Client: The target is the Helicobacter flagellar protein FlgN: MLHQYLKDAICELKKLIELTQTDIADLSEAKNEVIFQRLPYKESLIKSFEQKKSLIDSAMVTLRDNNPQKSLSDLLDQEALDLLDELKIALKELKELNKGYAKSVYAVNEFYTSLLRKIVPHENNGYGGYAKPQQSFLTIQV

The starting design is a 66-residue minibinder: EIFKQLRKILKMQRKERMAQKAAFNWYKLLGDEALAKEAKEEEKELEEEEEEDEEFEEEIEEEEEQ

In silico complex, binder last:
């Protein structure tokens, strides 16, 4: 039913928010292994959210097709509209959180790239690139 | 190795971003102009983030070539 699909989607987004907050904290502590261990669970939540989105889409299309002269906001009851608003808030929160997370990933990448340039005898004279050693140095003890 | 892990994290973020972008479409369909404008703005921001991430992912893949 539409209300249950909306509730499930909200729950999945909130779980993603919590997991992403944890990922950001773990990234700042260089705990990449635990972030990697959570990826399958995060992927399953995203997939489940996409499935709920498909079900919600179908329900909205059906409502609109049966009442083409009315807007969806006129066709949905107040509970559904409230749930959609809560879902919007969660979507915006997750977007902002993920924006920050991506910046942290970029910063970590730049940090390791800079370390590699210091270890590998490489002169940047505008020809691009640097000699890459075996990646054994990048294995970090936790 | 670390670059492999970073790339996988970014790939997950891309999947999540695409799902979020698709979901904002609901608010464009509700018939409320303020919500539709808000949703388009959020989608634009997500598209800009996707472009930055895609460019960055290409850089990681080039660095990963050994």

Where does it sit?

Consultant: Against a mostly helical surface. The binder's first helix follows a hydrophobic strip that includes the target's I46, F49, L84, L91, L94, V105 and Y112. Its second helix brings glutamates alongside the target's K88, K92, K95 and K99. All structures and outcomes here are computed, and no experiment backs them.

Client: In the first trial, does E16->L make the binder less effective?

Consultant: No, it is predicted to be about equally effective. Leucine in this first-helix position keeps glutamate's contact with the target's I46 and L94 but gives up the hydrogen bond to N98. A better hydrophobic match may offset the lost bond. The starting design remains the running best.

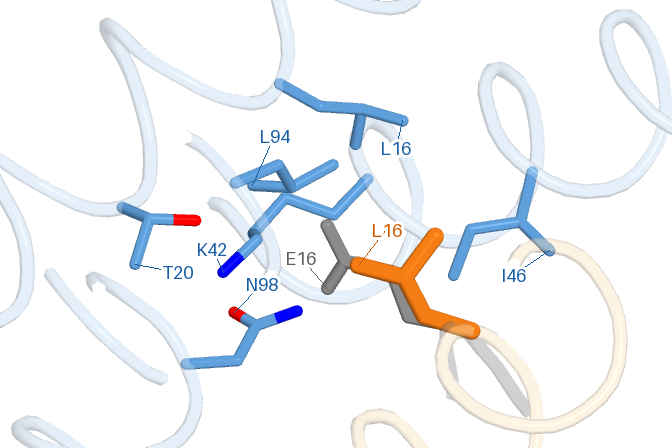
E16->L near the target's I46, L94 and N98, with the old side chain gray, the new one orange and target residues blue. Throughout, dashed lines are the polar contacts of just the one model drawn; the text counts only contacts that most of the models share.

Client: With F3->W/Q20->D/L30->Y, would you expect a stronger or weaker binder?

Consultant: Far weaker, by prediction. All three lie along the first helix: F3 rests against the target's Y112 and L116, Q20 against L91 and L94, and L30 against L84. The variant has no reliably modelled placement, so I cannot describe its contacts or blame any one replacement.

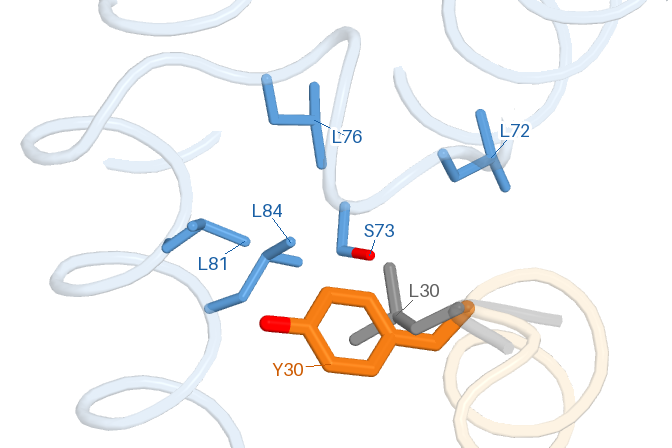
L30->Y with the target's L72, S73 and L84.

Client: What does Q5->R/E42->D/E49->K do to binding?

Consultant: It weakens predicted binding. R5 gains a salt bridge to the target's E33, and D42 pairs with K92 as well as K95. K49, however, loses glutamate's salt bridge to the target's K99. Putting lysine near lysine is a plausible cost, but this trial cannot separate the replacements.

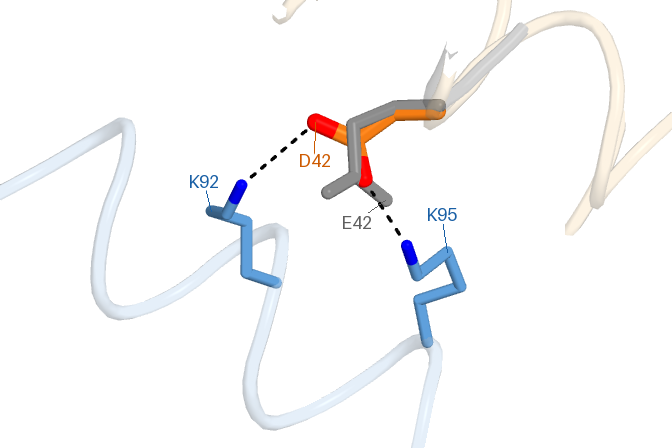
E42->D beside the target's K92 and K95.

Client: Is the Q13->N variant a weaker or stronger partner?

Consultant: Neither, the prediction suggests. The shorter amide leaves the target's Y101 and A102 and hydrogen bonds to the backbone of N98 instead, apparently an even exchange.

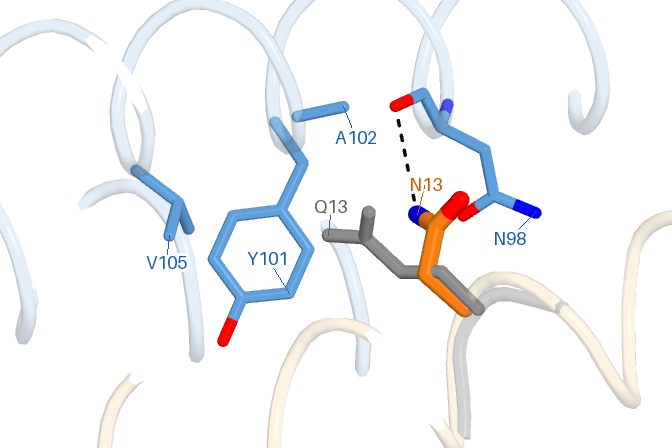
Q13->N among the target's N98, Y101 and A102.

Client: Does Q20->I make the binder less effective?

Consultant: No, it is predicted to be more effective. Glutamine, midway along the first helix, hydrogen bonds to the backbone of the target's L91. Isoleucine gives that up, stays against L91 and L94, and reaches K95. A nonpolar side chain probably suits this leucine-lined patch better. This becomes the running best.

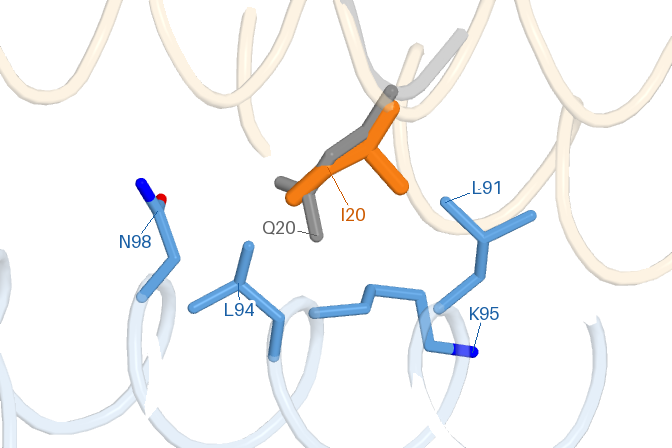
Q20->I with the target's L91, L94 and K95.

Client: If F24->W/Y27->W/E49->D is added, would you expect stronger or weaker binding?

Consultant: Neither; the prediction is comparable to the running best. W24 extends its contact to the target's K88. W27 loses tyrosine's hydrogen bonding to the backbone of L84 and K88 but spreads onto L87 and L91, while D49 keeps the salt bridge to K99. Broader ring contact may compensate for the lost bonding. None of these is kept.

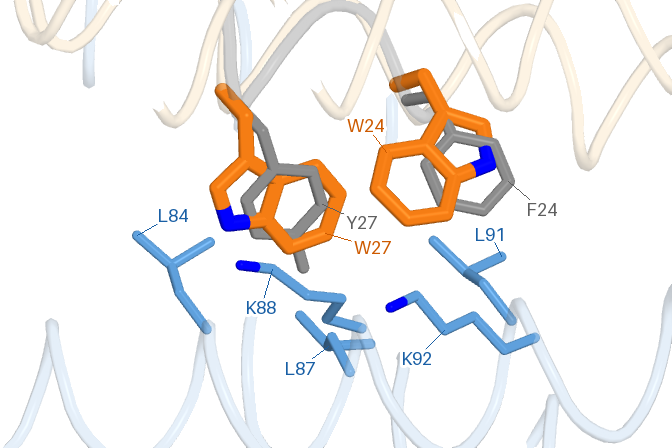
Y27->W and F24->W near the target's L84, K88, L91 and K92.

Client: What does E16->D/L35->V/E62->L do?

Consultant: It lowers predicted binding. D16 still hydrogen bonds to the target's N98 but no longer reaches L94, and V35 only grazes K88, which leucine rests against. Position 62 has no lasting contact either way. The shortened side chains may be responsible, though neither is tested alone.

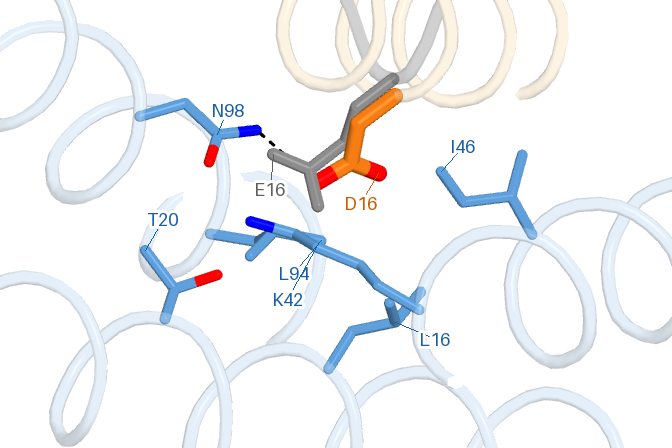
E16->D near the target's I46, L94 and N98.

Client: Is the Y27->P variant a weaker or stronger partner?

Consultant: Much weaker, the prediction says. Tyrosine lies against the target's L84 and K88 and hydrogen bonds to their backbone, whereas proline makes no lasting contact. Proline also lacks the backbone NH that a helix uses, so it may distort the first helix as well as vacate the site.

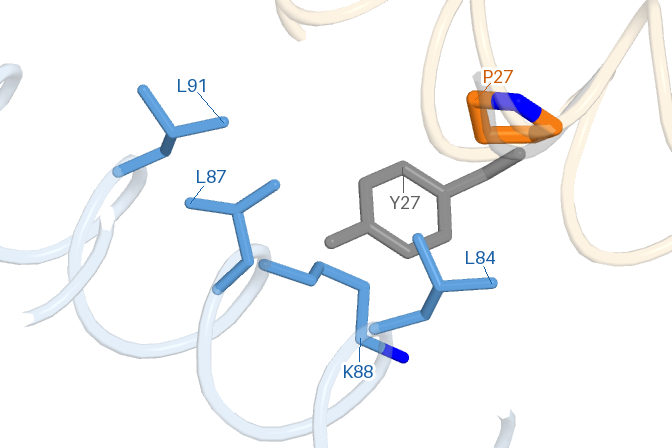
Y27->P with the target's L84, K88 and L91.

Client: Does R17->T make the binder less effective?

Consultant: Yes, it is predicted to be less effective. Both side chains only brush the target's N98, so direct contacts do not explain it. Nearby, the binder's Q13 loses its hydrogen bond to the target's K42. Arginine may help hold this stretch of helix in shape.

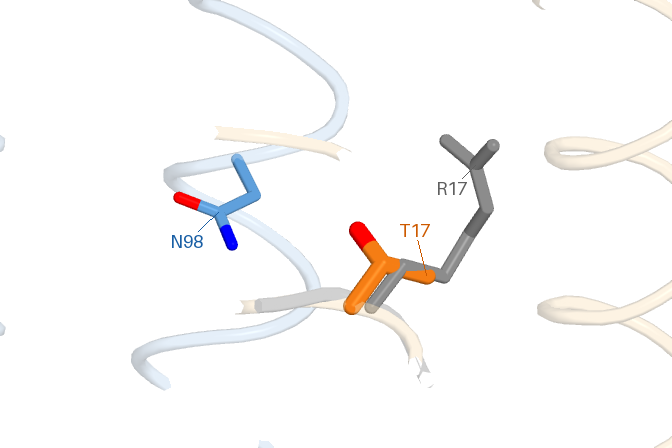
R17->T beside the target's N98.

Client: With L46->A, would you expect a stronger or weaker binder?

Consultant: Weaker, by prediction. This second-helix leucine leans on the target's K95, which alanine scarcely reaches. Lysine has a long hydrocarbon stem below its charge, and covering that stem probably helps.

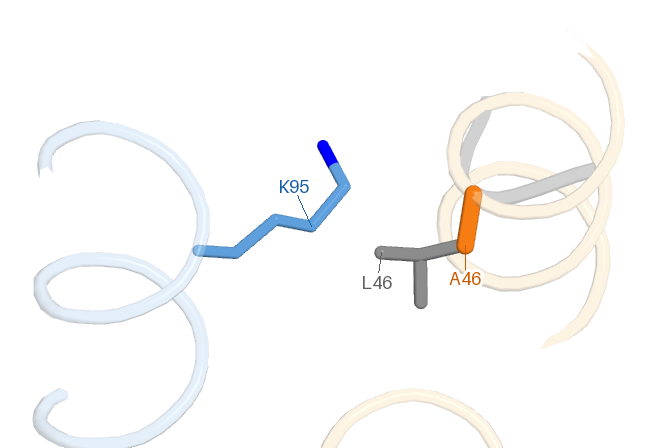
L46->A beside the target's K95.

Client: What does E62->R do to binding?

Consultant: It strengthens predicted binding. Neither residue, near the end of the second helix, holds a lasting target contact. The binder's E52 newly meets the target's Y106, but the contacts give no clear explanation. Easing repulsion in this very acidic stretch is one possibility. The running best now carries Q20->I/E62->R.

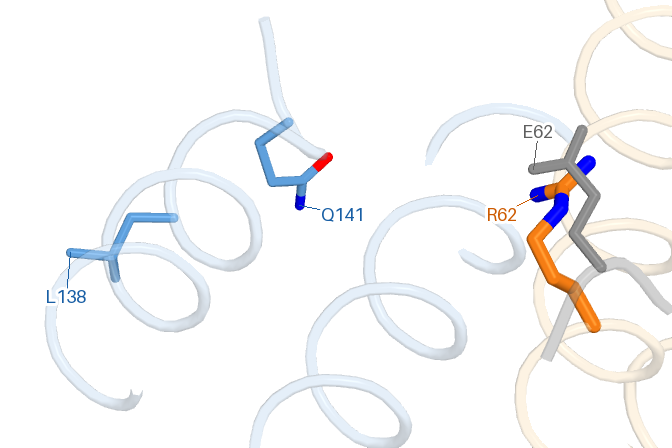
E62->R with the target's L138 and Q141.

Client: Is the F56->V variant a weaker or stronger partner?

Consultant: Neither, as modelled. Valine keeps contact with the target's Y106 and loses N109, which the binder's I60 now meets. The ring seems dispensable at this second-helix position, but the replacement is not kept.

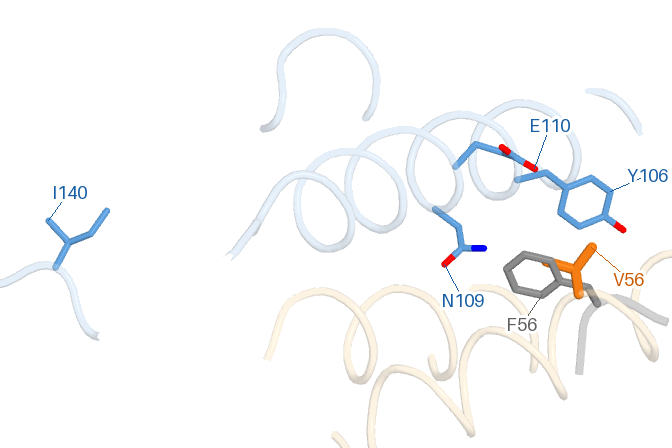
F56->V near the target's Y106 and N109.

Client: Does F3->L/L6->N/L35->W make the binder less effective?

Consultant: Yes, far less effective in the prediction. L3 loses phenylalanine's contact with the target's T113 and L116. N6 hydrogen bonds to N32 and N109 but leaves V108, and W35 shifts from K88 to L84 and D85. Reduced hydrophobic contact at the start of the first helix is a plausible cause, though the blame cannot be divided.

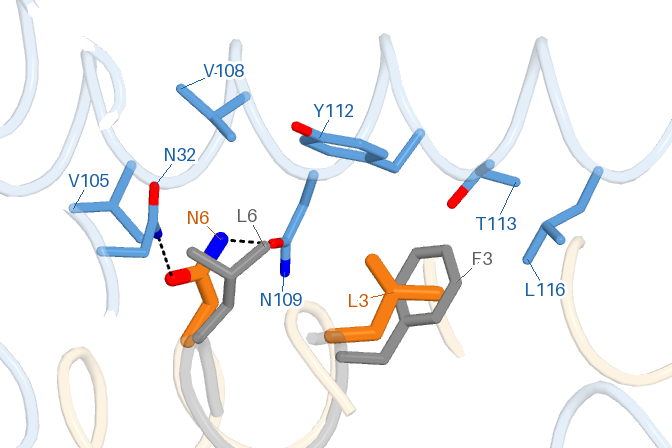
F3->L and L6->N near the target's V108, N109, Y112 and L116.

Client: With Y27->M, would you expect a stronger or weaker binder?

Consultant: Far weaker, by prediction. Methionine retains contact with the target's K88 but loses L84 and the backbone hydrogen bonding. It suits helices, so helix breaking is an unlikely cause here. Since tryptophan is tolerated in a combination without that bonding, a broad aromatic ring may be what matters most.

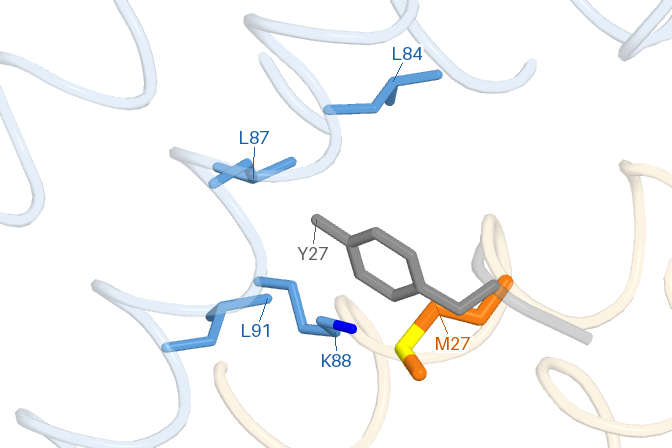
Y27->M with the target's L84, K88 and L91.

Client: What does E49->F do to binding?

Consultant: Nothing notable; predicted binding holds steady. The salt bridge to the target's K99 goes, and the ring lies across K99, A102 and K103. Added surface contact seems able to stand in for the charge pair. The running best keeps glutamate.

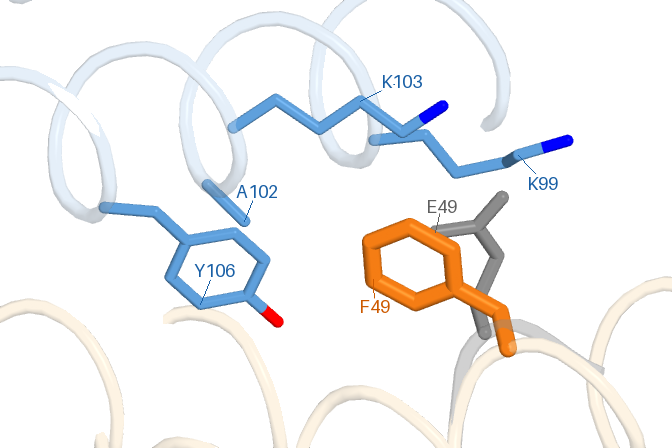
E49->F near the target's K99, A102 and K103.

Client: Is the I20->S variant a weaker or stronger partner?

Consultant: Weaker, the prediction suggests. Small, polar serine hardly reaches the target's L91 and L94 and loses K95. Together with isoleucine's advantage over glutamine, this points to a need for nonpolar bulk.

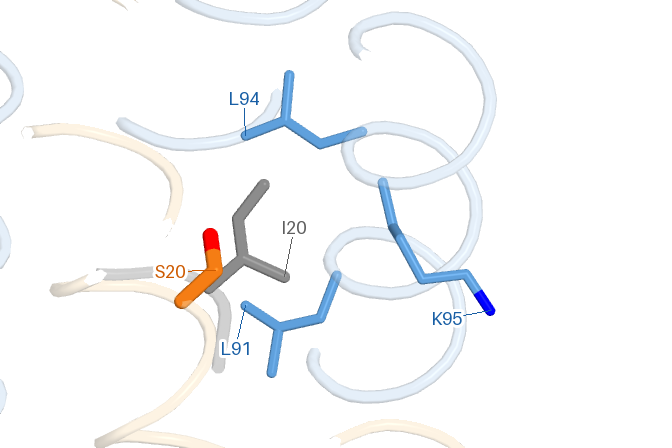
I20->S with the target's L91, L94 and K95.

Client: Does E1->N/K15->D/E16->L make the binder less effective?

Consultant: No, it is predicted to be more effective. Position 1 stays clear of lasting target contact, and D15 forfeits lysine's salt bridge to the target's E43. The binder's L16 rests against the target's I46, L94 and N98, replacing the hydrogen bond to N98 with close contact. E16->L alone makes little difference on the starting design, so the gain may depend on its companions or on the earlier replacements. All three join the running best.

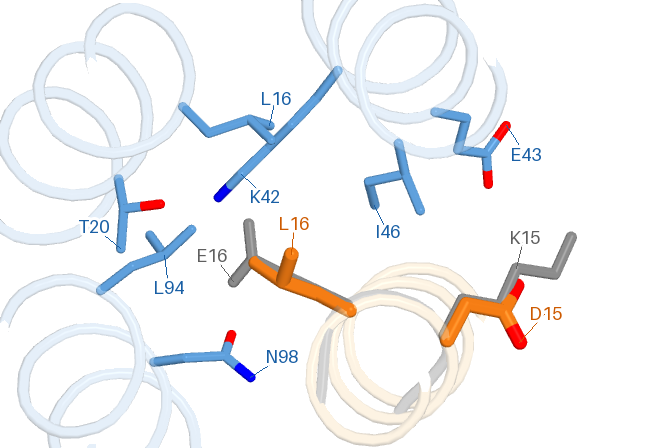
E16->L and K15->D near the target's E43, I46, L94 and N98.

Client: With R17->F, would you expect a stronger or weaker binder?

Consultant: Far weaker, by prediction. Arginine only skims the target's N98 and Y106, and phenylalanine only skims K95 and N98. Further along, the binder's W26 loses the target's F49, and its L30 loses a backbone hydrogen bond to S73. As with threonine, local contacts do not explain the drop, and arginine's role may be indirect.

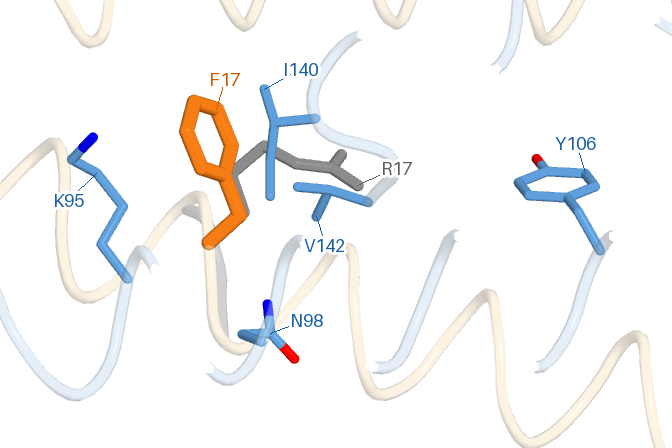
R17->F near the target's K95, N98 and Y106.

Client: What does M12->V do to binding?

Consultant: Little; predicted binding holds steady. Valine stays against the target's L39, K42 and E43 but falls short of I46. The binder's K8 and I9 pick up contact with L39, which may compensate. Methionine stays.

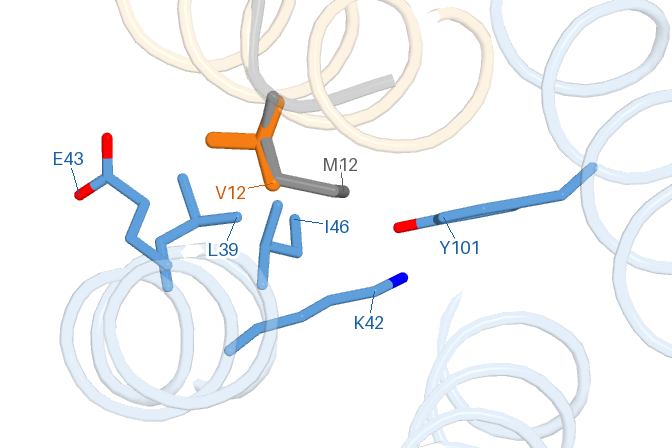
M12->V among the target's L39, K42, E43 and I46.

Client: Which design is the best overall?

Consultant: The one carrying E1->N/K15->D/E16->L/Q20->I/E62->R. Its modelled interface is confident, and it is predicted to bind far better than the starting design.

Its sequence is: NIFKQLRKILKMQRDLRMAIKAAFNWYKLLGDEALAKEAKEEEKELEEEEEEDEEFEEEIEREEEQ

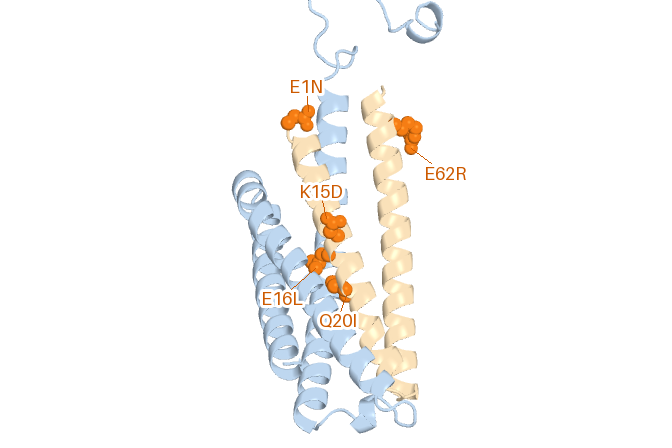
The whole final complex, with the target pale blue, the binder pale orange and side chains that differ from the start as orange spheres.

Client: So what does this target want from a binder?

Consultant: The predictions favor a helix with a long, largely hydrophobic face. The clearest preferences are nonpolar bulk at binder position 20, against the target's L91 and L94, and a large aromatic at 27, against L84 and K88. Leucine fits at 16, between the target's I46 and L94, though its benefit appears only in combination. The binder's F3 and L6 cover the target's V105 to L116 region, and its L30 meets S73 and L84, but these are changed only in groups. The binder's W26 sits among the target's F49, I56, M60 and L87 and is never varied.

On the second helix, the favored design has leucine at 46 against the target's K95 and glutamates at 38, 42 and 45 facing the target's lysines. Arginine is preferred at binder positions 17 and 62, for reasons the contacts leave open. Positions 12, 13, 49 and 56 allow some latitude.

The predictions argue against proline or methionine at 27, serine at 20, alanine at 46, and threonine or phenylalanine at 17. With less certainty, they also discourage a polar residue at 6, aspartate at 16 or 20, and lysine at 49, facing the target's K99.